Side-chain preferences of a nanobody at a helical surface of a phosphohydrolase

The surface covered by the nanobody was a largely helical patch on a metal dependent phosphohydrolase from Frankiaceae, rich in alanine and valine and flanked by charged side chains. All structures and binding outcomes described here came from computation rather than measurement.

Target sequence: MRPEPGIAATESFAAEMHAGQLDKAGEEYIGHPLRVCATVGRTAAAAGVDPVHAQLAALLHDVVEDTPVTLANLAERGYSPQVVATVDALTKRPEEPVRDYLARVAADPAAVVVKHADMADNSDPVRLGRLPAEEADRLTRRYVARRAMLDELVVERAATPPGRHGSG

Starting binder sequence: EVQLVESGGGLVQAGGSLRLFCAASGFDFSIFAMAWLRQAPGKRREWVALISADGITSYADSVKDRFTISRDNAKNTVSLQMNSLKPEDTAIYFCARVWTIKDVLWGQGTQVTVSS

Structure prediction before any mutation:
């Protein structure tokens, strides 16, 4: 039986899987999940989320979307069902409307914590400053709108009278 | 401990105005979205206004252009200016910190009654 990989092992795995990938500014892509991981390590407890769970999900959040790795591969490596489910929630599906995707995120508290950090990193003014001004402005508006949509989806779920189905 | 305390409710005539306040403590206010929700007798709780950590506001259609949400991160307060009040706005109004569905914190609420 294999114990769940820790944060250091997951950093190494994510770095390997993203090797050779670049972000929109031409920097190595692995920098993004590393920064998101650092952020959720600071913010998860305040949101009632286990920091290790959020950090593992943050490191893995684009591995299924952007590499040949599957959710089944993550389970085989020893990641818990909870971590795998959070990565699934964070993985946008082909042709999925943005609101449907963010509704899946809103349903998983760890996914919400990671997604906020993800959007904050993608809209960081310093990193956007490396892009052409028109593209940076477009991305800023996109992420402002997506953050607002996620917050609306969370509050809508919290307001629904039968707040729980099944045990958590 | 995390607390939200609402105030400013009361009785007002239709067409009148009220301003609700919510004082927050026990957490880093500046990183959370804040919302106002309301619950009228016999109805489910509904959100009416939301303000993101970035200051972006959104409103339910029923209150758009009449209600204004604002926040003061220096004072850890969120407020709701309610203008052109209608009897249909009668409800208990709740301040909420929005993060995850497991961590939505509610205040005790403040009653707003709008008479004809």
């Amino acid at each position: 039986m294999r114990p769940e990989p820790g944060i250091a092992a997951t950093e190494s795995f994510a770095a390997e899987m993203h090797a050779g990938q670049l972000d929109k500014a031409g920097e190595e892509y692995i920098g993004h999940p590393l920064r998101v991981c650092a952020t959720v390590g600071r913010t998860a407890a305040a949101a009632g989320v286990d920091p290790v769970h959020a950090q593992l999900a943050a490191l893995l959040h684009d591995v299924v979307e952007d590499t040949p790795v599957t959710l089944a591969n993550l389970a085989e490596r020893g990641y818990s069902p909870q971590v795998v489910a959070t990565v699934d929630a964070l993985t946008k599906r082909p042709e999925e409307p943005v609101r449907d995707y963010l509704a899946r995120v809103a349903a998983d508290p760890a996914a919400v914590v990671v997604k906020h950090a993800d959007m904050a990193d993608n809209s960081d003014p310093v990193r956007l400053g490396r892009l052409p001004a028109e593209e940076a402005d477009r991305l800023t508006r996109r992420y402002v709108a997506r953050r607002a949509m996620l917050d609306e989806l969370v509050v809508e779920r919290a307001a629904t009278p039968p707040g729980r189905h099944g045990s958590g | 401990e995390v607390q939200l305390v609402e105030s400013g409710g009361g009785l007002v005539q239709a067409g009148g105005s009220l301003r609700l306040f919510c004082a927050a403590s026990g957490f880093d206010f500046s990183i959370f979205a804040m919302a106002w929700l309301r619950q009228a007798p016999g109805k489910r709780r509904e959100w009416v206004a939301l303000i993101s950590a970035d200051g972006i506001t959104s409103y339910a259609d029923s209150v758009k252009d009449r209600f204004t949400i604002s926040r003061d991160n220096a004072k850890n307060t969120v407020s709701l200016q309610m203008n052109s009040l209608k009897p249909e706005d009668t409800a208990i109004y709740f301040c909420a910190r929005v993060w995850t569905i497991k961590d939505v914190l509610w205040g005790q609420g403040t009653q707003v009654t709008v008479s004809s």

The binder's CDR3 loop lay against the target's Ala47, Pro109, Val112 and Val154, while its CDR2 and framework followed the helix bearing Arg147 and Val155. Each variant was made from the best design so far, called the template, and compared with it. Below, mutated residues belong to the binder and the residues they touched to the target.

The first variant changed leucine 50 to isoleucine and threonine 100 to isoleucine. Leu50, in CDR2, had touched Asp151 and Val155; Thr100, in CDR3, had touched Pro109 and Val112 and hydrogen-bonded to the Ala47 backbone. The predicted verdict was an impaired binder. No reliable pose emerged, and the two effects could not be separated.

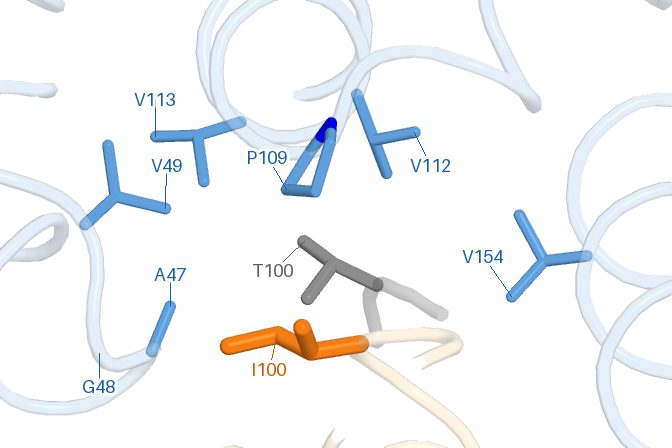
Threonine 100 to isoleucine near target Ala47, Pro109 and Val112, with the old side chain gray, the new orange and the target residues blue. Throughout, dashed lines are the polar contacts of just the one model drawn; the discussion ignores those that don't recur across predictions.

In CDR3, tryptophan 99 to phenylalanine was paired with lysine 102 to asparagine. Trp99 had rested on Ala47 and Val113, and Lys102 on Pro109. Predicted engagement of the target intensified, and this variant became the template. Phe99 met Ala47 and His116, Asn102 kept Pro109, and binder Trp47 gained target Glu156. The smaller ring may have fitted better, although either mutation could have contributed.

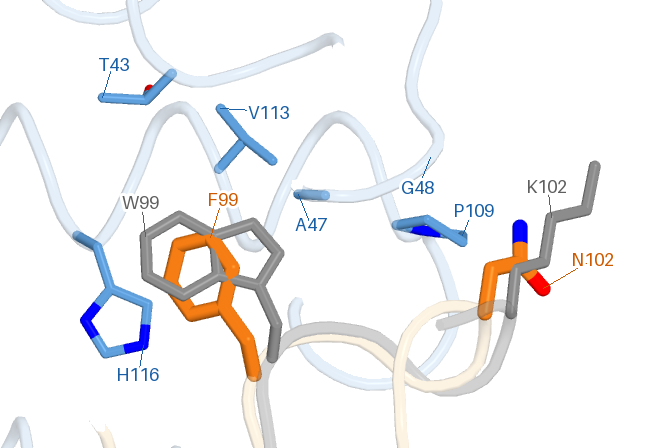
Tryptophan 99 to phenylalanine and lysine 102 to asparagine near target Ala47, Pro109 and His116.

Serine 52 to lysine altered a CDR2 residue lying against Ala148. With it applied, modelled binding was greatly reduced. The binder could not be placed with confidence, perhaps because a long cationic chain was crowded near target Arg147.

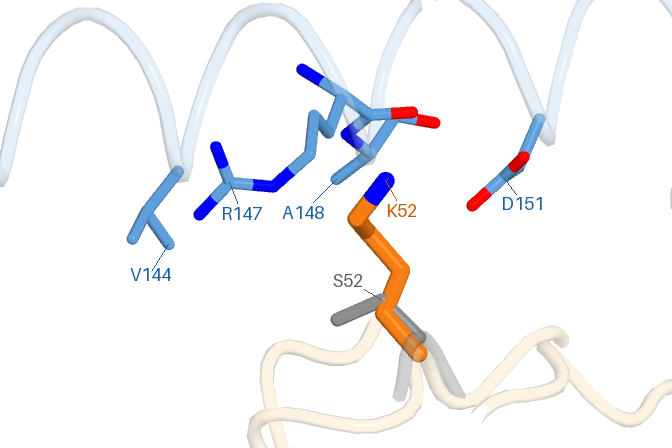
Serine 52 to lysine, overlaid on the template pose, near target Arg147 and Ala148.

Leucine 50 to glutamine came with aspartate 103 to methionine, in CDR3. Leu50 had contacted Asp151 and Val155, and Asp103 had contacted Ala47. Adding the pair was expected to make binding much weaker. There was no dependable pose to show which mutation mattered.

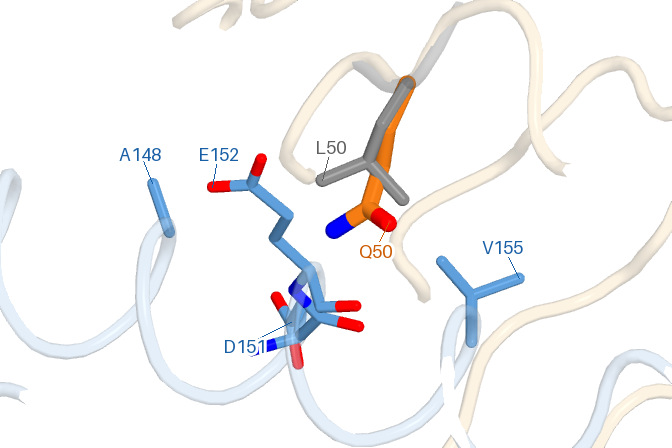
Leucine 50 to glutamine, overlaid on the template pose, near target Asp151 and Val155.

Threonine 100 to isoleucine was then made alone, at the residue hydrogen-bonded to Ala47. The computed verdict was a severely impaired binder. Ile100 touched Ala47, Pro109, Val112 and Val113 but lacked the hydrogen bond, and CDR2 lost its contacts with target Ala148. Extra nonpolar contact apparently could not replace the hydroxyl.

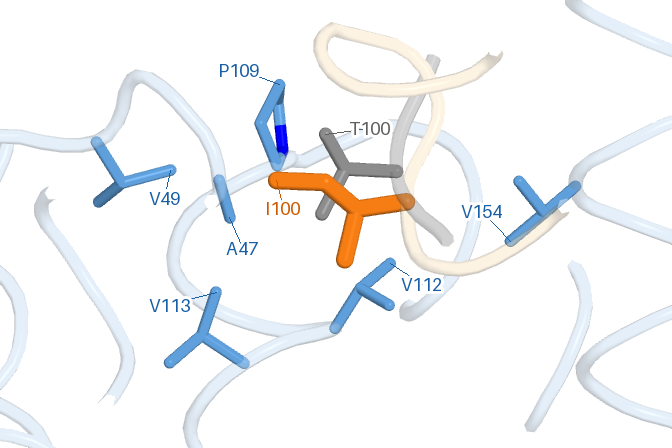
Threonine 100 to isoleucine near target Ala47, Val112 and Val113.

Threonine 100 to valine, at the same hydrogen-bonding site, was combined with isoleucine 101 to threonine, whose original side chain had touched Pro109, Arg157 and Ala158. Predicted engagement waned sharply. Val100 retained only Pro109, and Thr101 met Val154 and Arg157. Valine resembles threonine in shape but has no hydroxyl, a plausible cost, though one confounded by the neighboring mutation.

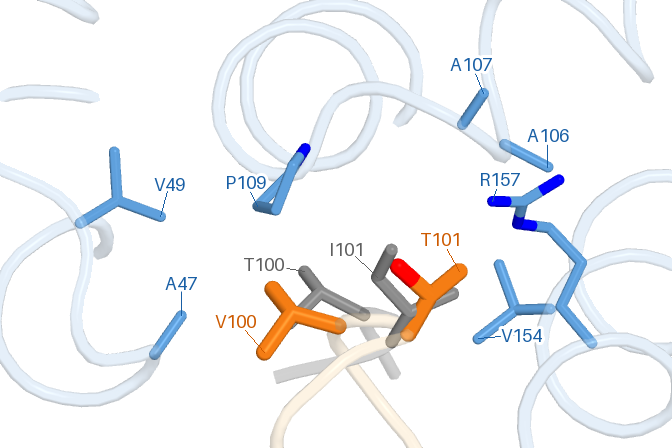
Threonine 100 to valine and isoleucine 101 to threonine near target Ala47, Pro109 and Arg157.

Aspartate 103 to serine changed a residue resting on Ala47. Modelled binding was greatly enhanced, and the mutation was carried forward. Ser103 still touched Ala47, while binder Phe32 gained target Ala46, Phe99 gained Val112, and binder Ser58 hydrogen-bonded to target Glu152; some CDR2 contacts with target Val144 and Ala148 disappeared. A small neutral residue probably cost less to desolvate than a carboxylate against this uncharged surface.

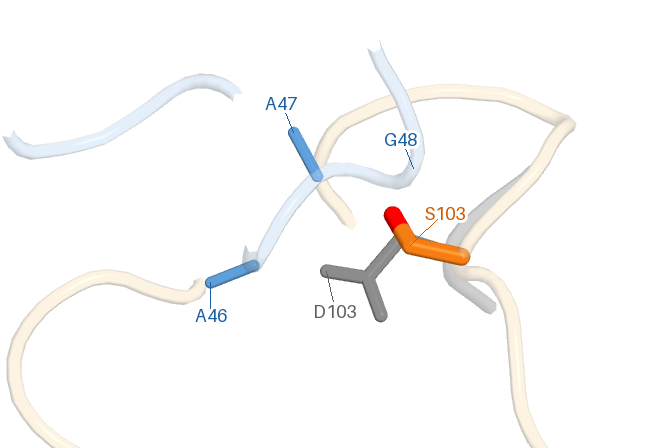
Aspartate 103 to serine near target Ala46, Ala47 and Gly48.

Isoleucine 101 to threonine was next examined alone, where Ile101 lay along Arg157 and Ala158. The mutation was predicted to make binding far weaker. Thr101 kept both neighbors, but hydrogen bonds from binder Ser58 to target Glu152 and from binder Asn102 to the target's Gly48 backbone were lost. The larger nonpolar side chain may have helped seat the loop.

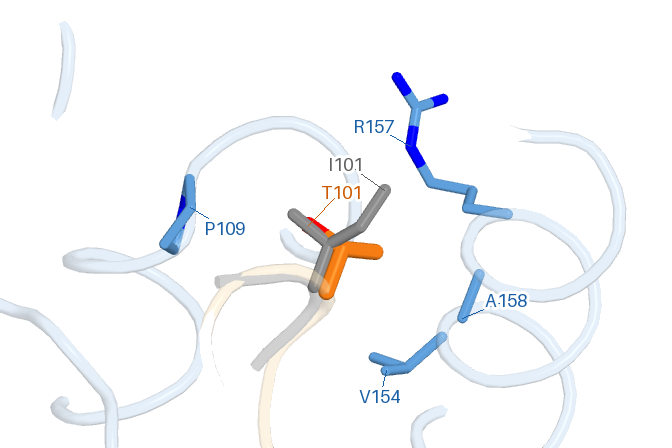
Isoleucine 101 to threonine near target Arg157 and Ala158.

Phenylalanine 99 to tyrosine added a hydroxyl to a ring now surrounded by Thr43, Ala47, Val112, Val113 and His116. The prediction was a greatly impaired binder. Tyr99 held only Ala47 and His116, and Asn102 left Gly48, suggesting that this mostly nonpolar hollow accommodated the hydroxyl poorly.

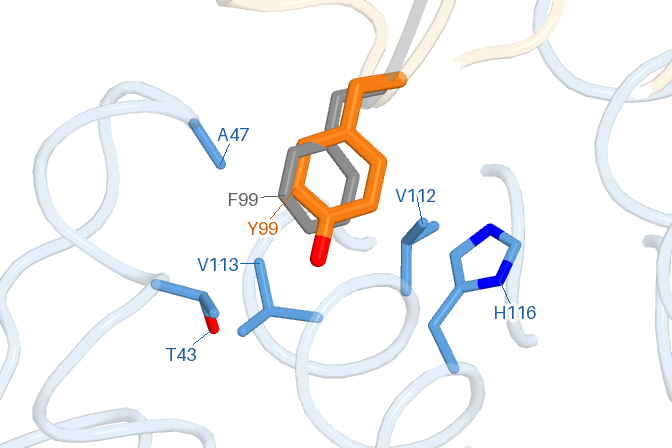
Phenylalanine 99 to tyrosine near target Thr43, Val113 and His116.

Alanine 33 to proline affected a CDR1 residue touching Asp151. Predicted engagement persisted essentially unchanged, and the template kept alanine. Pro33 made the same contact, so its ring seemed to be tolerated without adding anything.

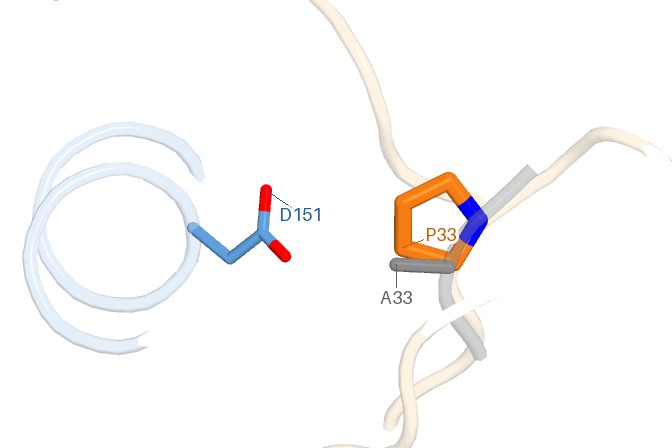
Alanine 33 to proline beside target Asp151.

Phenylalanine 99 to tryptophan restored the original residue where Phe99 had filled the hollow around Val112 and Val113. Modelled binding was much reduced. Like tyrosine, Trp99 reached only Ala47 and His116, and Asn102 lost Gly48. Both rings were probably too large, which supported a role for phenylalanine in the earlier paired gain.

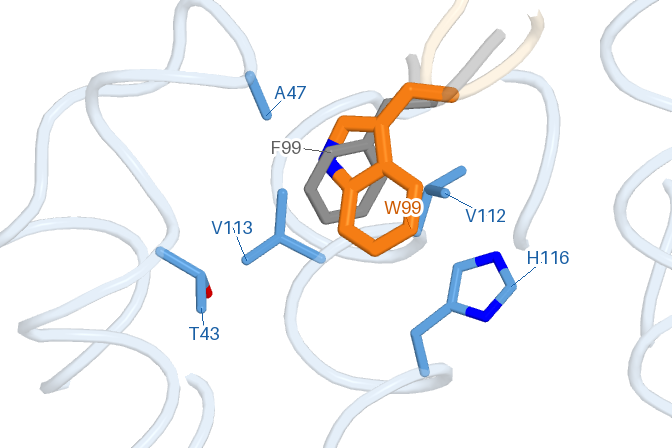
Phenylalanine 99 to tryptophan near target Ala47, Val112 and His116.

Valine 104 to arginine replaced a CDR3 contact with Ala158. This was expected to make binding far weaker. Arg104 only grazed Ala158 and Pro162, and framework Leu37 and Trp47 lost target Val155 and Glu152, respectively. A long charged chain seemed ill suited to this compact nonpolar contact.

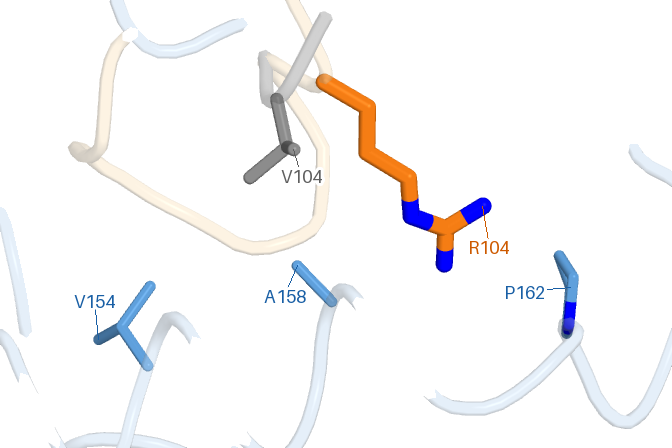
Valine 104 to arginine near target Ala158 and Pro162.

Isoleucine 56 to leucine moved the branch point of a CDR2 side chain resting on Val144. The computed verdict was a badly impaired binder. Leu56 touched both Val144 and Ala148, but Phe32 left Ala46, and the Ser58 and Asn102 hydrogen bonds vanished. The local gain may have shifted the binder at the expense of distant contacts.

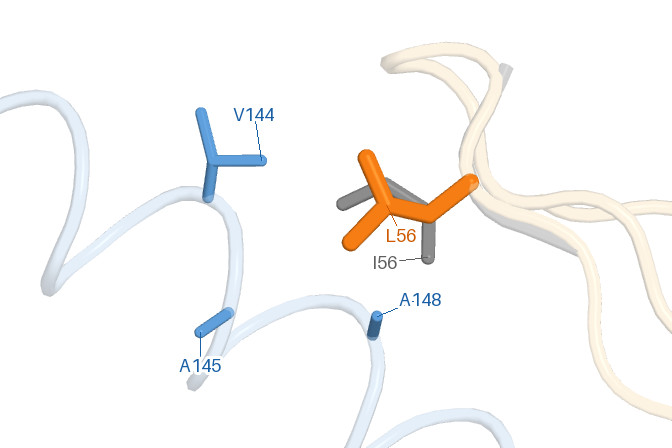
Isoleucine 56 to leucine near target Val144 and Ala148, with the template overlaid on the new pose.

Leucine 50 to tyrosine put an aromatic ring where leucine had met Asp151, Glu152 and Val155. Predicted engagement fell steeply. No trustworthy pose was obtained; the ring may have been too bulky to lie against the helix.

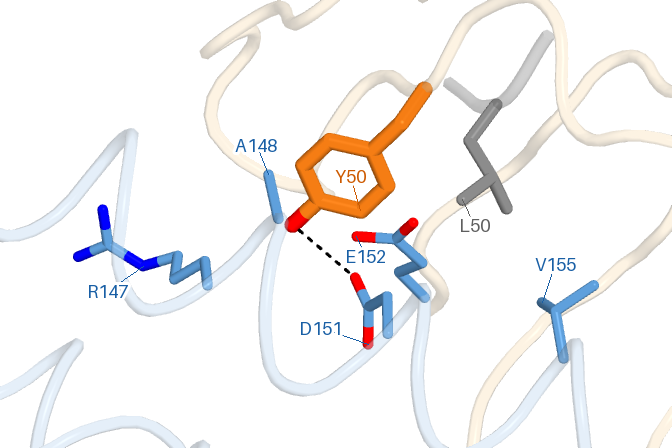
Leucine 50 to tyrosine near target Asp151, Glu152 and Val155.

Valine 98 to isoleucine added one carbon to a CDR3 residue touching Val154 and Val155. Modelled binding was enhanced, and the variant became the template. Ile98 had the same partners, so the contacts alone did not explain the gain, though it may have filled the space more completely.

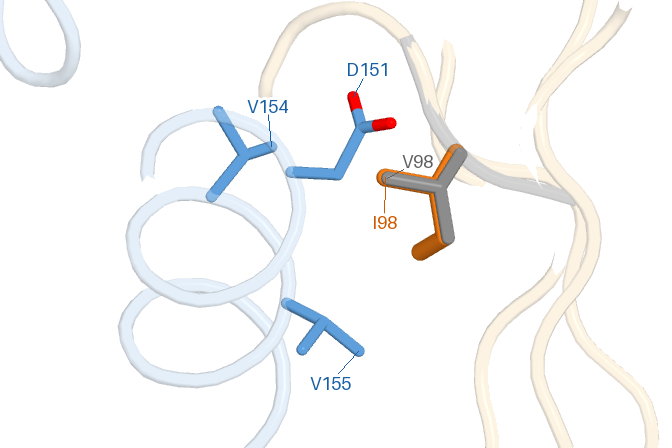
Valine 98 to isoleucine near target Val154 and Val155.

Threonine 100 to isoleucine recurred on this template, where Thr100 still bonded to Ala47 and touched Pro109 and Val112. Binding was predicted to be far weaker. The pose was uncertain, but the result again fitted a need for the hydroxyl.

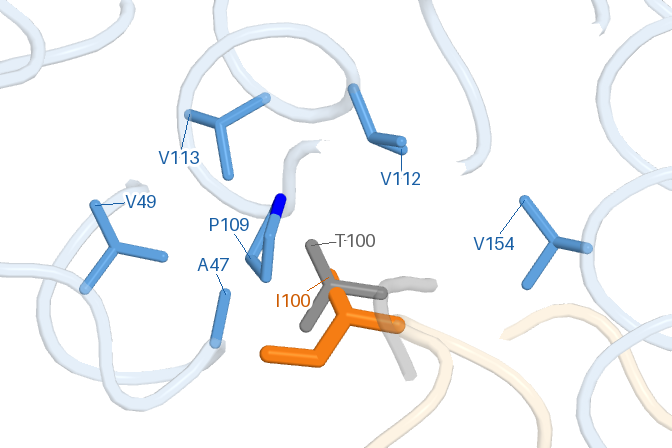
Threonine 100 to isoleucine near target Ala47, Pro109 and Val112.

Valine 104 to isoleucine enlarged the side chain lying on Ala158. The predicted verdict was a severely impaired binder. Ile104 kept that contact, but the Ser58 and Asn102 hydrogen bonds were lost. Together with the arginine variant, this suggested little room beyond valine.

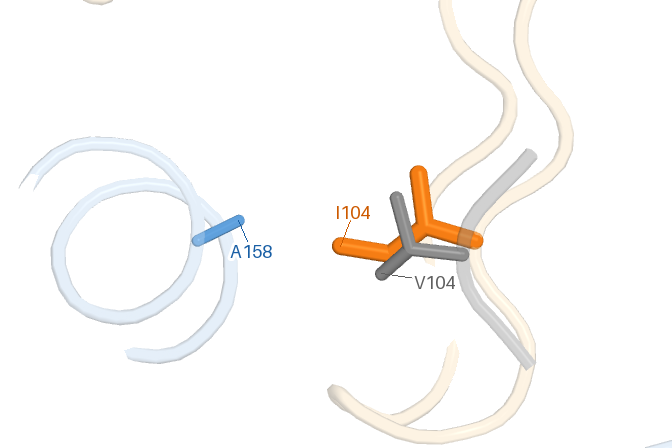
Valine 104 to isoleucine beside target Ala158.

Phenylalanine 32 to leucine, in CDR1, accompanied isoleucine 101 to proline. Phe32 had touched Ala46, and Ile101 had touched Arg157 and Ala158. Computed engagement waned greatly. Leu32 made no consistent contact, Pro101 met Val154 and Arg157, and Phe99 lost Val112. Leucine's shorter reach, proline's backbone constraint, or both could have been responsible.

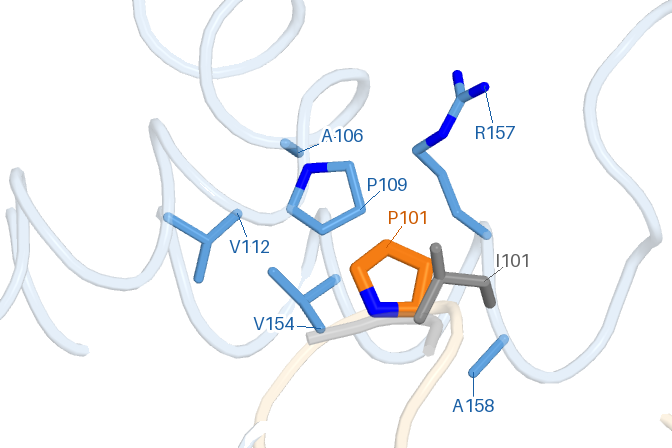
Isoleucine 101 to proline near target Val154, Arg157 and Ala158.

The best design overall carried valine 98 to isoleucine, tryptophan 99 to phenylalanine, lysine 102 to asparagine and aspartate 103 to serine. Its interface was modelled with confidence, and it was predicted to bind far better than the starting design.

Final binder sequence: EVQLVESGGGLVQAGGSLRLFCAASGFDFSIFAMAWLRQAPGKRREWVALISADGITSYADSVKDRFTISRDNAKNTVSLQMNSLKPEDTAIYFCARIFTINSVLWGQGTQVTVSS

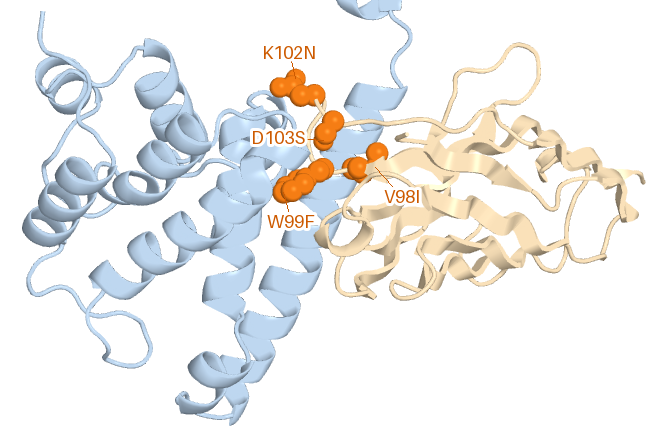
The whole final complex, with the target pale blue, the binder pale orange and the side chains differing from the start as orange spheres.

The predictions favored a closely fitted CDR3 as the core of the interface: isoleucine at 98 against target Val154 and Val155, phenylalanine at 99 in the hollow around Val112, threonine at 100 for its bond to the Ala47 backbone, isoleucine at 101 and valine at 104 against Ala158, and a small neutral serine at 103. Binder Asn102 bonded to target Gly48, although its contribution was never isolated. Along the target's long helix, the preferred design retained Leu50, a small Ser52 and Ile56, with Asp54 forming a salt bridge to target Arg147 and Ser58 a hydrogen bond to target Glu152. The predictions disfavored removing the hydroxyl at 100, larger rings at 99, extra bulk at 50, 52 or 104, threonine at 101, aspartate at 103 and altered branching at 56. Even conservative mutations that kept their local contacts could fare poorly when hydrogen bonds elsewhere were lost.